The target is ATP synthase subunit delta from Bacteroidales.

Target sequence: MDIGVISIRYARALLKSSIQNGCDKNVYNDMAALTKSFVDVPKLRHTINNPTLNKETKKQLLITACGVDINPLTRNFVELVIKEGREMVMMFIASSYITLYRKQKNIIHGKLITATTVSPATEQRMRQIVQDKTNGTVEFLTEVNPEIIGGFILEYDTYRMDASVQSKLRDILKTLK

Starting minibinder: GIRELWIRFASPNITFDEQLETLIEMFERFDFKAFFDMYNELRGADSAEDARALLDQFAAENQ

Computed backbone of the complex, before any changes:
């Protein structure tokens, strides 16, 4: 049985139902929170895969992992997945939904990586100019990585600019050989 | 001018906030593809003369 095929089939059904009910964005947010929970709490996947844990407990864990304001459609979908014994692929279903949703909405990804936290004002200015220049919806994230030392790395769709102090120092060290 | 923007962006004494302000000004004036391509060509330039030639070409193409 191909995990990818099953995951896409569930995700496609969820997307279709969420669009019909006008909650596709809310379900997208729930699926994003769920995947983040699986990454941030490695024990969650182990616990969900435990065959001795009852289905009601698995349901509550997955619902909690979606956050405090889970959409009713997401809740019903989690119940369905557990009822059909597919909870082991829930993370892949969520990832597939996110991918399908983004393709349908023409979402362009941007990321700004800095050595220290960017002010909310600076983040909003960057988001606004990127959005103004983009024909589509921009999902813009910021990330702090002290290892770049200073400067920034900017990613936009398939484009990348590395203006970090780290990369500049690396280039200088190459020339010293 | 266009050359002055790139020089300010690459200044060794530029603060992070000033660098982002300069970046925003450049985004207002240039296509994203052109900007990202030029930055990466400048990073790969072998000499100051090559970098200046690239900047002069970019300025001529984006007037």
């Amino acid at each position: 049985m191909d995990i990818g095929v099953i995951s896409i089939r569930y995700a496609r059904a969820l997307l279709k139902s969420s669009i019909q009910n006008g909650c596709d964005k809310n379900v997208y947010n729930d699926m994003a929170a769920l995947t983040k929970s699986f990454v941030d709490v490695p024990k969650l996947r182990h616990t969900i895969n435990n065959p001795t844990l009852n289905k009601e407990t698995k349901k509550q864990l997955l619902i909690t992992a979606c956050g405090v304001d889970i959409n009713p459609l997401t809740r019903n979908f989690v119940e369905l997945v557990i009822k059909e014994g597919r909870e082991m692929v829930m993370m892949f279903i969520a990832s597939s939904y996110i991918t399908l949703y983004r393709k349908q909405k023409n979402i362009i990804h941007g990321k700004l990586i800095t050595a220290t936290t960017v002010s909310p004002a600076t983040e909003q200015r960057m988001r606004q100019i990127v959005q103004d220049k983009t024909n589509g919806t921009v999902e813009f994230l910021t990330e702090v990585n002290p290892e770049i030392i200073g400067g920034f790395i900017l990613e936009y769709d398939t484009y990348r600019m590395d203006a970090s102090v780290q990369s500049k120092l690396r280039d200088i060290l190459k020339t010293l050989k | 001018g266009i050359r002055e923007l790139w020089i300010r962006f690459a200044s060794p004494n530029i603060t992070f906030d000033e660098q982002l302000e300069t970046l925003i000004e450049m985004f207002e004036r240039f296509d994203f593809k052109a900007f990202f391509d030029m930055y990466n060509e400048l990073r790969g330039a072998d000499s100051a003369e090559d970098a200046r030639a690239l900047l002069d070409q970019f300025a001529a193409e984006n007037q």

All structures here are computed rather than measured, so every effect on binding should be read as a prediction.

The first variant combines D17L and E21R in binder helix 2, where Asp17 has no steady target contact and Glu21 forms a salt bridge with target Arg125. Against the starting design, the initial reference, the pair is predicted to be deleterious. No reliable pose emerges. Repulsion between the arginines is plausible, but neither substitution is tested alone.

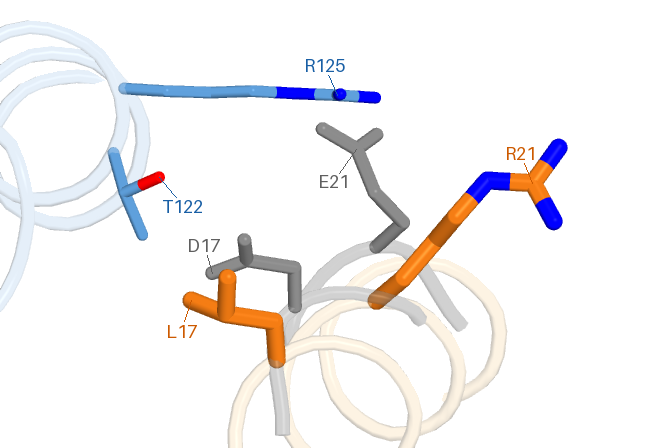
D17L and E21R with target Thr122 and Arg125; old side chains are gray, new ones orange and target residues blue. Throughout, dashed lines are the polar contacts of just the one model drawn; the discussion ignores those that don't recur across predictions.

F35I changes a helix 3 residue that rests against target Met161. The substitution is computed to be favorable, and this variant becomes the reference. Ile35 only grazes Met161, and elsewhere more contacts disappear than form, so the contacts do not explain the gain.

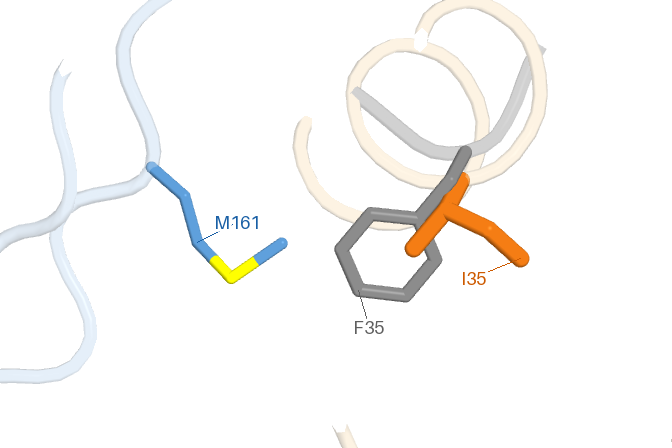
F35I beside target Met161.

Next come F16Y and D46Y. Phe16, in helix 2, sits against target Thr114, Val118, Gly151 and Phe152, while loop residue Asp46 makes no lasting contact. Predicted affinity is lower. Tyr16 leaves Val118 and Phe152 and hydrogen-bonds to the Gly151 backbone, and Tyr46 brushes target Lys168 and Ile172. The hydroxyl at 16 may suit this largely nonpolar patch poorly, though either substitution could be responsible.

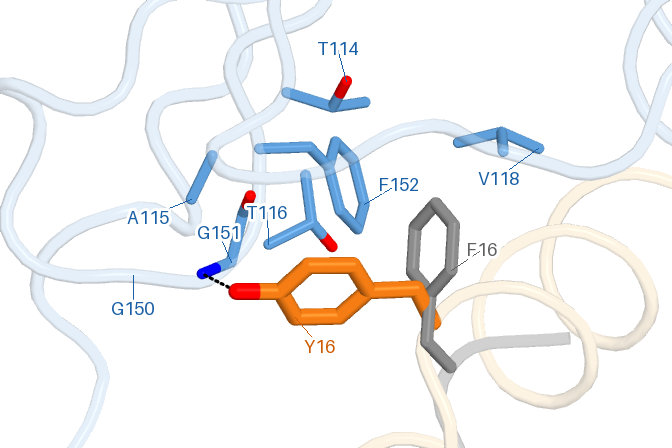
F16Y with target Thr114, Val118, Gly151 and Phe152.

F27E replaces a helix 2 residue whose ring touches target Leu154 and whose backbone hydrogen-bonds to target Lys133. By the model, this variant is far less likely to bind. It cannot be placed with confidence, probably because burying a carboxylate against a hydrophobic surface is costly.

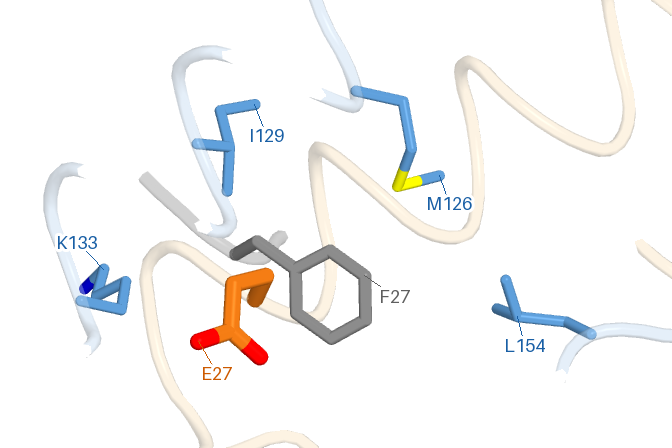
F27E with target Met126, Ile129, Lys133 and Leu154.

F16L puts an aliphatic side chain in place of the ring lying on target Thr114, Val118, Gly151 and Phe152. The modelled interaction gets much stronger, and the substitution is carried forward. Leu16 keeps the same partners, while binder Asp17 gains hydrogen bonds to target Ser119 and binder Leu20 reaches Val118. The smaller side chain seems to let this end of helix 2 settle more snugly.

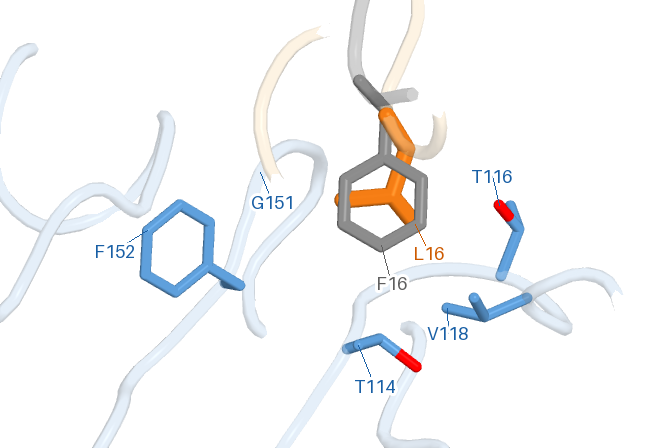
F16L among target Thr114, Val118, Gly151 and Phe152.

L23W enlarges a helix 2 residue in contact with target Phe152 and Met161. This is computed to be unfavorable. Trp23 retains both partners, but binder Phe9 and Gln19 lose Phe152, suggesting that the bulky indole displaces its neighbors.

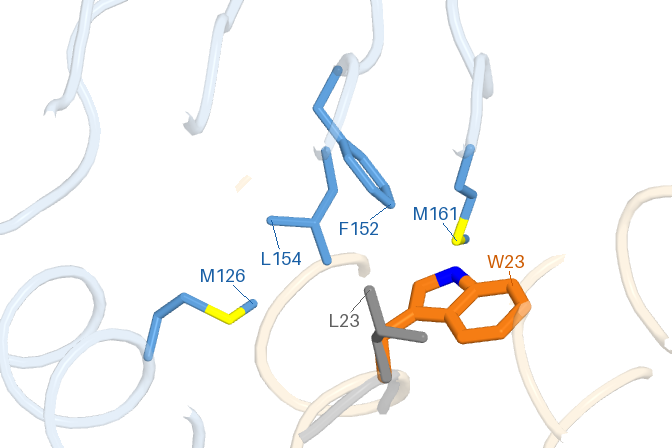
L23W near target Phe152 and Met161.

F36R and R43Q both fall in helix 3. Phe36 covers target Leu154, Tyr156, Tyr159, Arg160 and Met161; Arg43 hydrogen-bonds to target Asp162 and Ser167 and forms a salt bridge with Asp171. Together the substitutions lower predicted affinity. Arg36 loses Leu154 and Tyr156, and Gln43 bonds instead to the target backbone at Val165 and Leu169. Both the reduced hydrophobic cover and the missing charge pair may contribute.

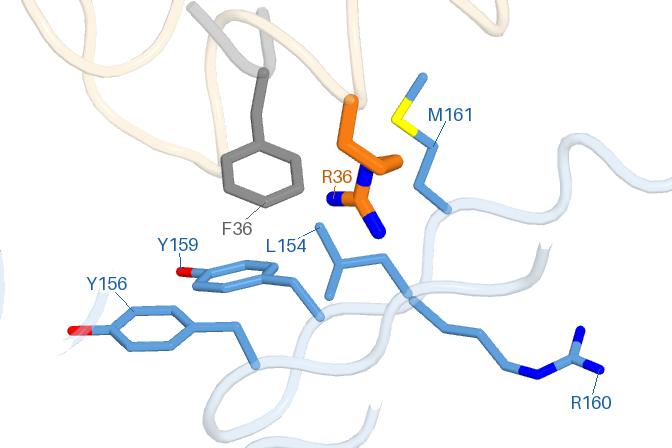
F36R with target Leu154, Tyr156, Tyr159, Arg160 and Met161.

L20F is paired with K33I. Leu20, in helix 2, nestles among target Leu112, Val118, Thr122 and Phe152, and Lys33, in helix 3, lies along target Tyr159. The modelled interaction gets weaker. Phe20 adds target Thr114 and Met126, and Ile33 adds Tyr156, but binder Asp17, Glu21 and Glu28 lose contacts. Extra bulk may shift helix 2, so that touching more residues locally does not pay.

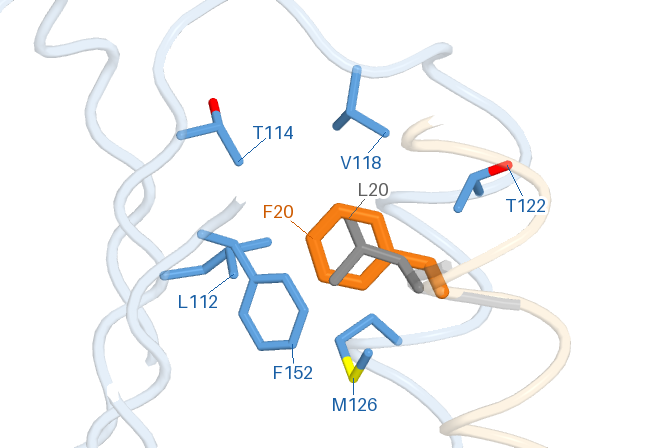
L20F amid target Leu112, Val118, Thr122, Met126 and Phe152.

F32M and K33P alter the start of helix 3, where Phe32 meets target Val130, Lys133 and Tyr156, and Lys33 meets Tyr159. The pair is predicted to be beneficial, and both substitutions enter the reference. Met32 and Pro33 keep those partners, and binder Leu20, Leu23 and Phe27 now reach target Met126. Methionine's flexibility or proline's fit in a first helical turn could improve the seating, but their effects are not separated.

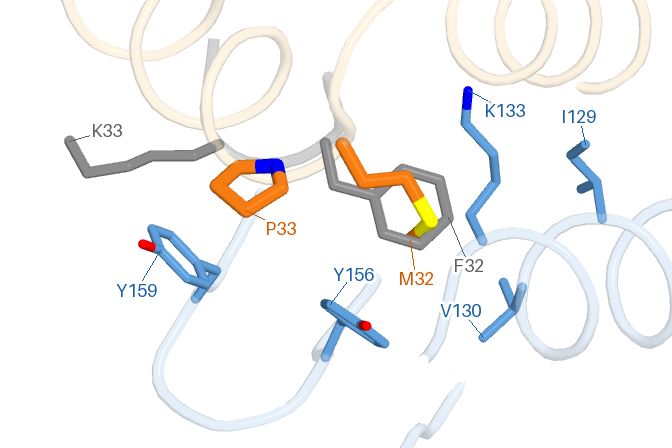
F32M and K33P with target Val130, Lys133, Tyr156 and Tyr159.

L16Y exchanges the leucine that contacts target Thr114, Val118, Gly151 and Phe152. Predicted affinity is much lower. Tyr16 touches only target Gly150 and Gly151, and binder Asp17 loses hydrogen bonds to the Ser119 backbone and Thr122. Taken with the earlier variants at 16, this suggests a site that prefers a compact nonpolar side chain to a ring.

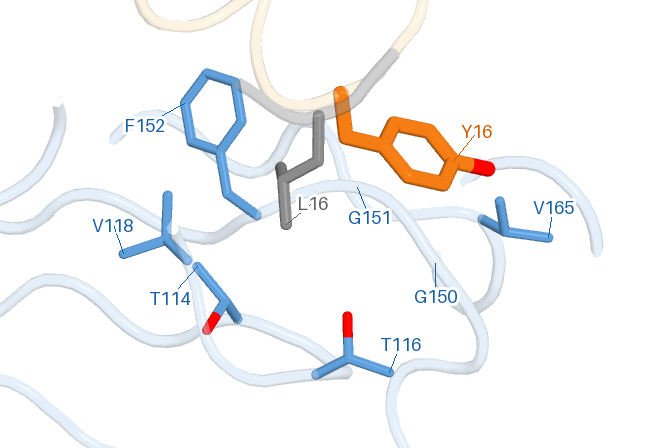
L16Y with target Thr114, Val118, Gly150, Gly151 and Phe152.

Y39F removes the hydroxyl from a helix 3 tyrosine that lies over target Met161, Asp162 and Ala163 and hydrogen-bonds to the Asp162 backbone. The substitution is predicted to be neutral and is not kept. Phe39 preserves the packing without the hydrogen bond, which therefore appears to add little.

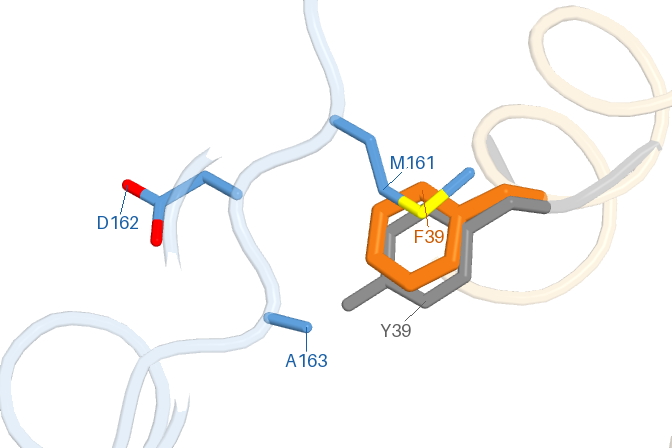
Y39F beside target Met161, Asp162 and Ala163.

E21A and D37A remove two carboxylates. Glu21 hydrogen-bonds to target Thr122 and pairs with Arg125, while Asp37, in helix 3, just reaches target Tyr159. Predicted affinity is about the same, and the reference stands. Ala21 hardly meets Arg125, and Ala37 has no stable partner. The salt bridge seems dispensable, perhaps because water competes for such surface charges.

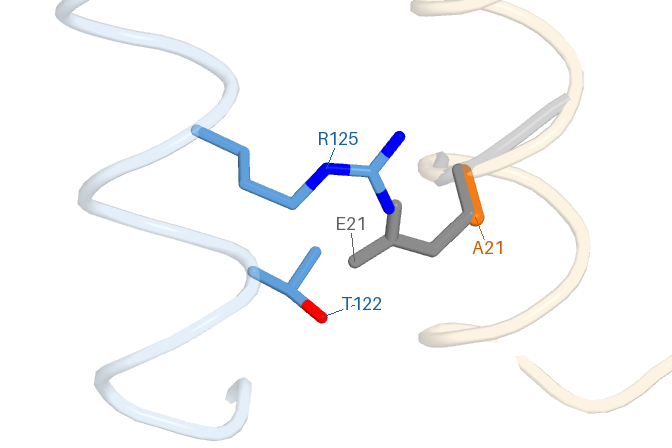
E21A opposite target Thr122 and Arg125.

D50E lengthens a helix 4 side chain that has no steady target contact. The modelled interaction is essentially unchanged, and Asp50 stays. Glu50 likewise remains off the interface and carries the same charge.

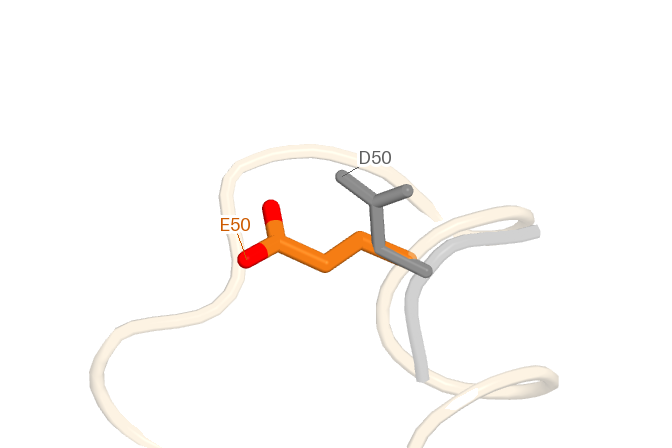
D50E, with no target residue close enough to draw.

F30Y adds a hydroxyl to a loop residue whose backbone hydrogen-bonds to target Lys133. By the model, the variant is about as likely to bind as the reference, which is retained. Tyr30 makes the same bond, as expected for a main-chain interaction.

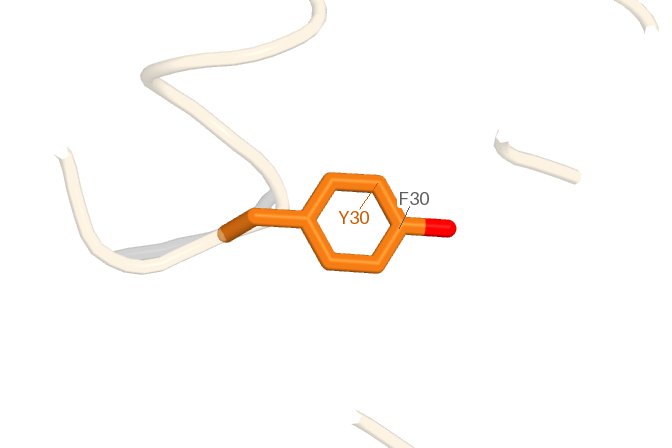
F30Y, shown without target residues.

L55F places a ring in helix 4, where Leu55 does not engage the target. It is computed to be unfavorable. Phe55 makes no steady contact either, so the interface offers no explanation; disturbed packing within the binder is one possibility.

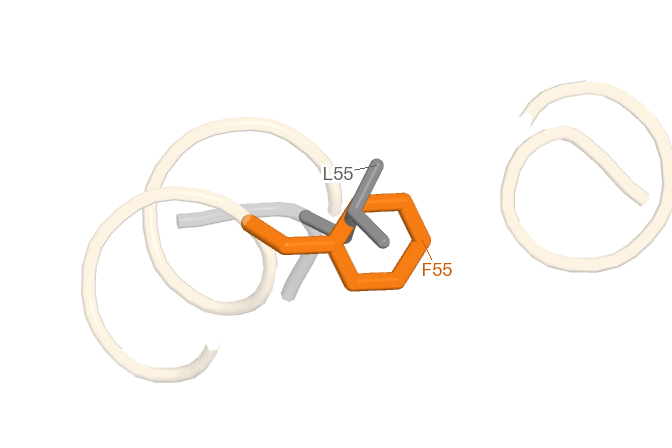
L55F, with no target residue in drawing range.

L20Y and I24L lie a turn apart on helix 2. Leu20 contacts target Leu112, Val118, Thr122, Met126 and Phe152, and Ile24 contacts target Arg125, Met126 and Ile129. The modelled interaction gets much weaker. Both new residues keep these partners, but binder Leu16 comes away from target Thr114, Val118 and Phe152. A ring at 20 may lever the helix outward, consistent with the L20F variant, although neither ring is tested alone.

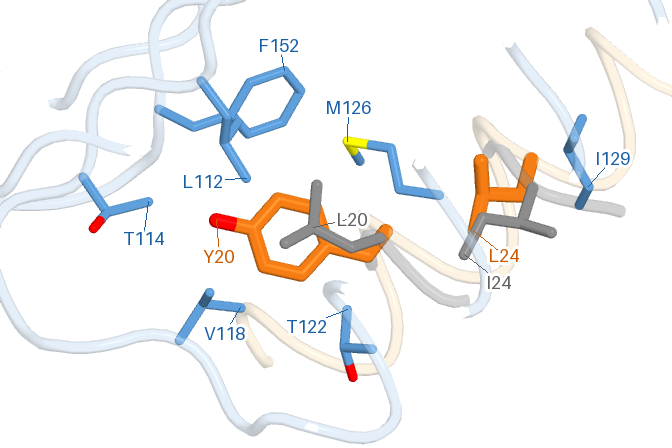
L20Y and I24L with target Val118, Thr122, Met126, Ile129 and Phe152.

F36W enlarges the ring spanning target Leu154, Tyr156, Tyr159, Arg160 and Met161. It is predicted to be strongly deleterious. Trp36 touches the same residues, but binder Asn40 loses its hydrogen bond to the Arg160 backbone, and Arg43 loses its bonds to the side chains of target Ser167 and Asp171. New contacts from binder Ala10 and Gln19 suggest that the indole tilts the whole binder.

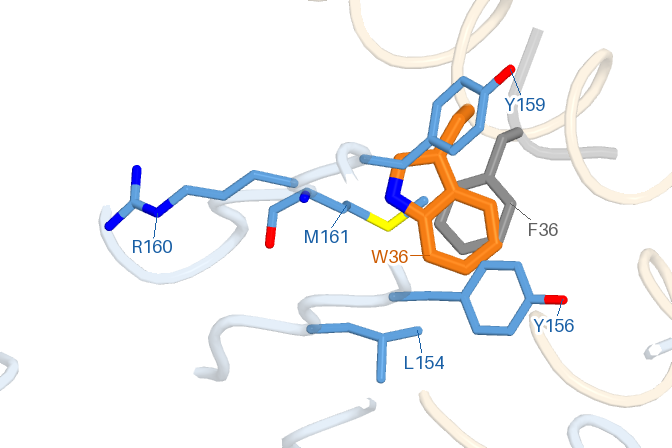
F36W against target Leu154, Tyr156, Tyr159, Arg160 and Met161.

F9V shortens the helix 1 residue that leans on target Phe152. Predicted affinity is far lower. Val9 has no lasting target contact and is probably too short to reach that ring.

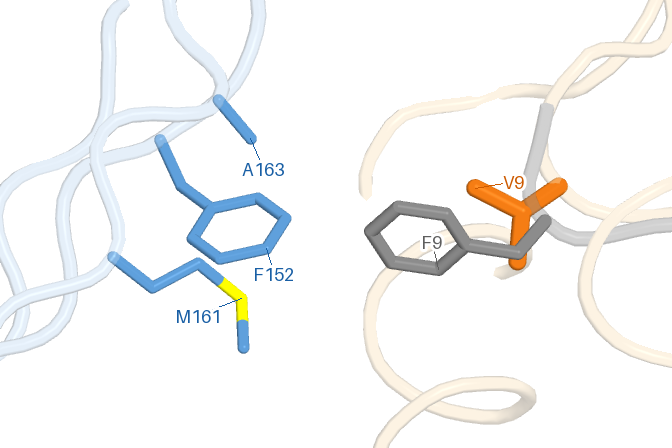
F9V with target Phe152, Met161 and Ala163.

The best design carries F16L, F32M, K33P and F35I. By the model, it is far more likely to bind than the start, and its interface is predicted with confidence.

Final sequence: GIRELWIRFASPNITLDEQLETLIEMFERFDMPAIFDMYNELRGADSAEDARALLDQFAAENQ

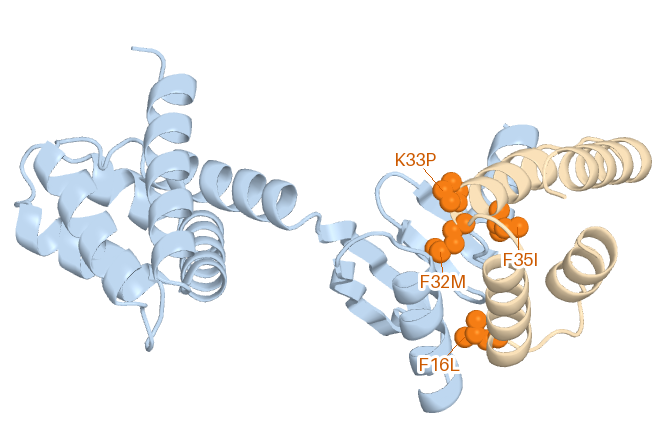
The final complex, with the target pale blue, the binder pale orange and side chains that differ from the start as orange spheres.

The predictions favor a closely fitted hydrophobic face on the binder. Around target Val118, Met126 and Phe152, that means a side chain with the reach of Phe9, a compact leucine at 16 and aliphatic residues at 20, 23 and 24, with nonpolar Phe27 extending the patch to target Leu154. Along the target strands, phenylalanine suits binder position 36, and either tyrosine or phenylalanine serves at 39. Isoleucine is favored at 35, as are Met32 and Pro33 as a pair.

Among the binder's polar contacts, those of Asp17 and Arg43 tend to accompany higher predicted affinity, whereas the Glu21 salt bridge and Tyr39 hydroxyl look optional. The predictions argue against charge at 27 and probably 36, against shortening Phe9, and against added aromatic bulk at 16, 23, 36 and probably 20. A larger side chain can keep all its own contacts while costing its neighbors theirs.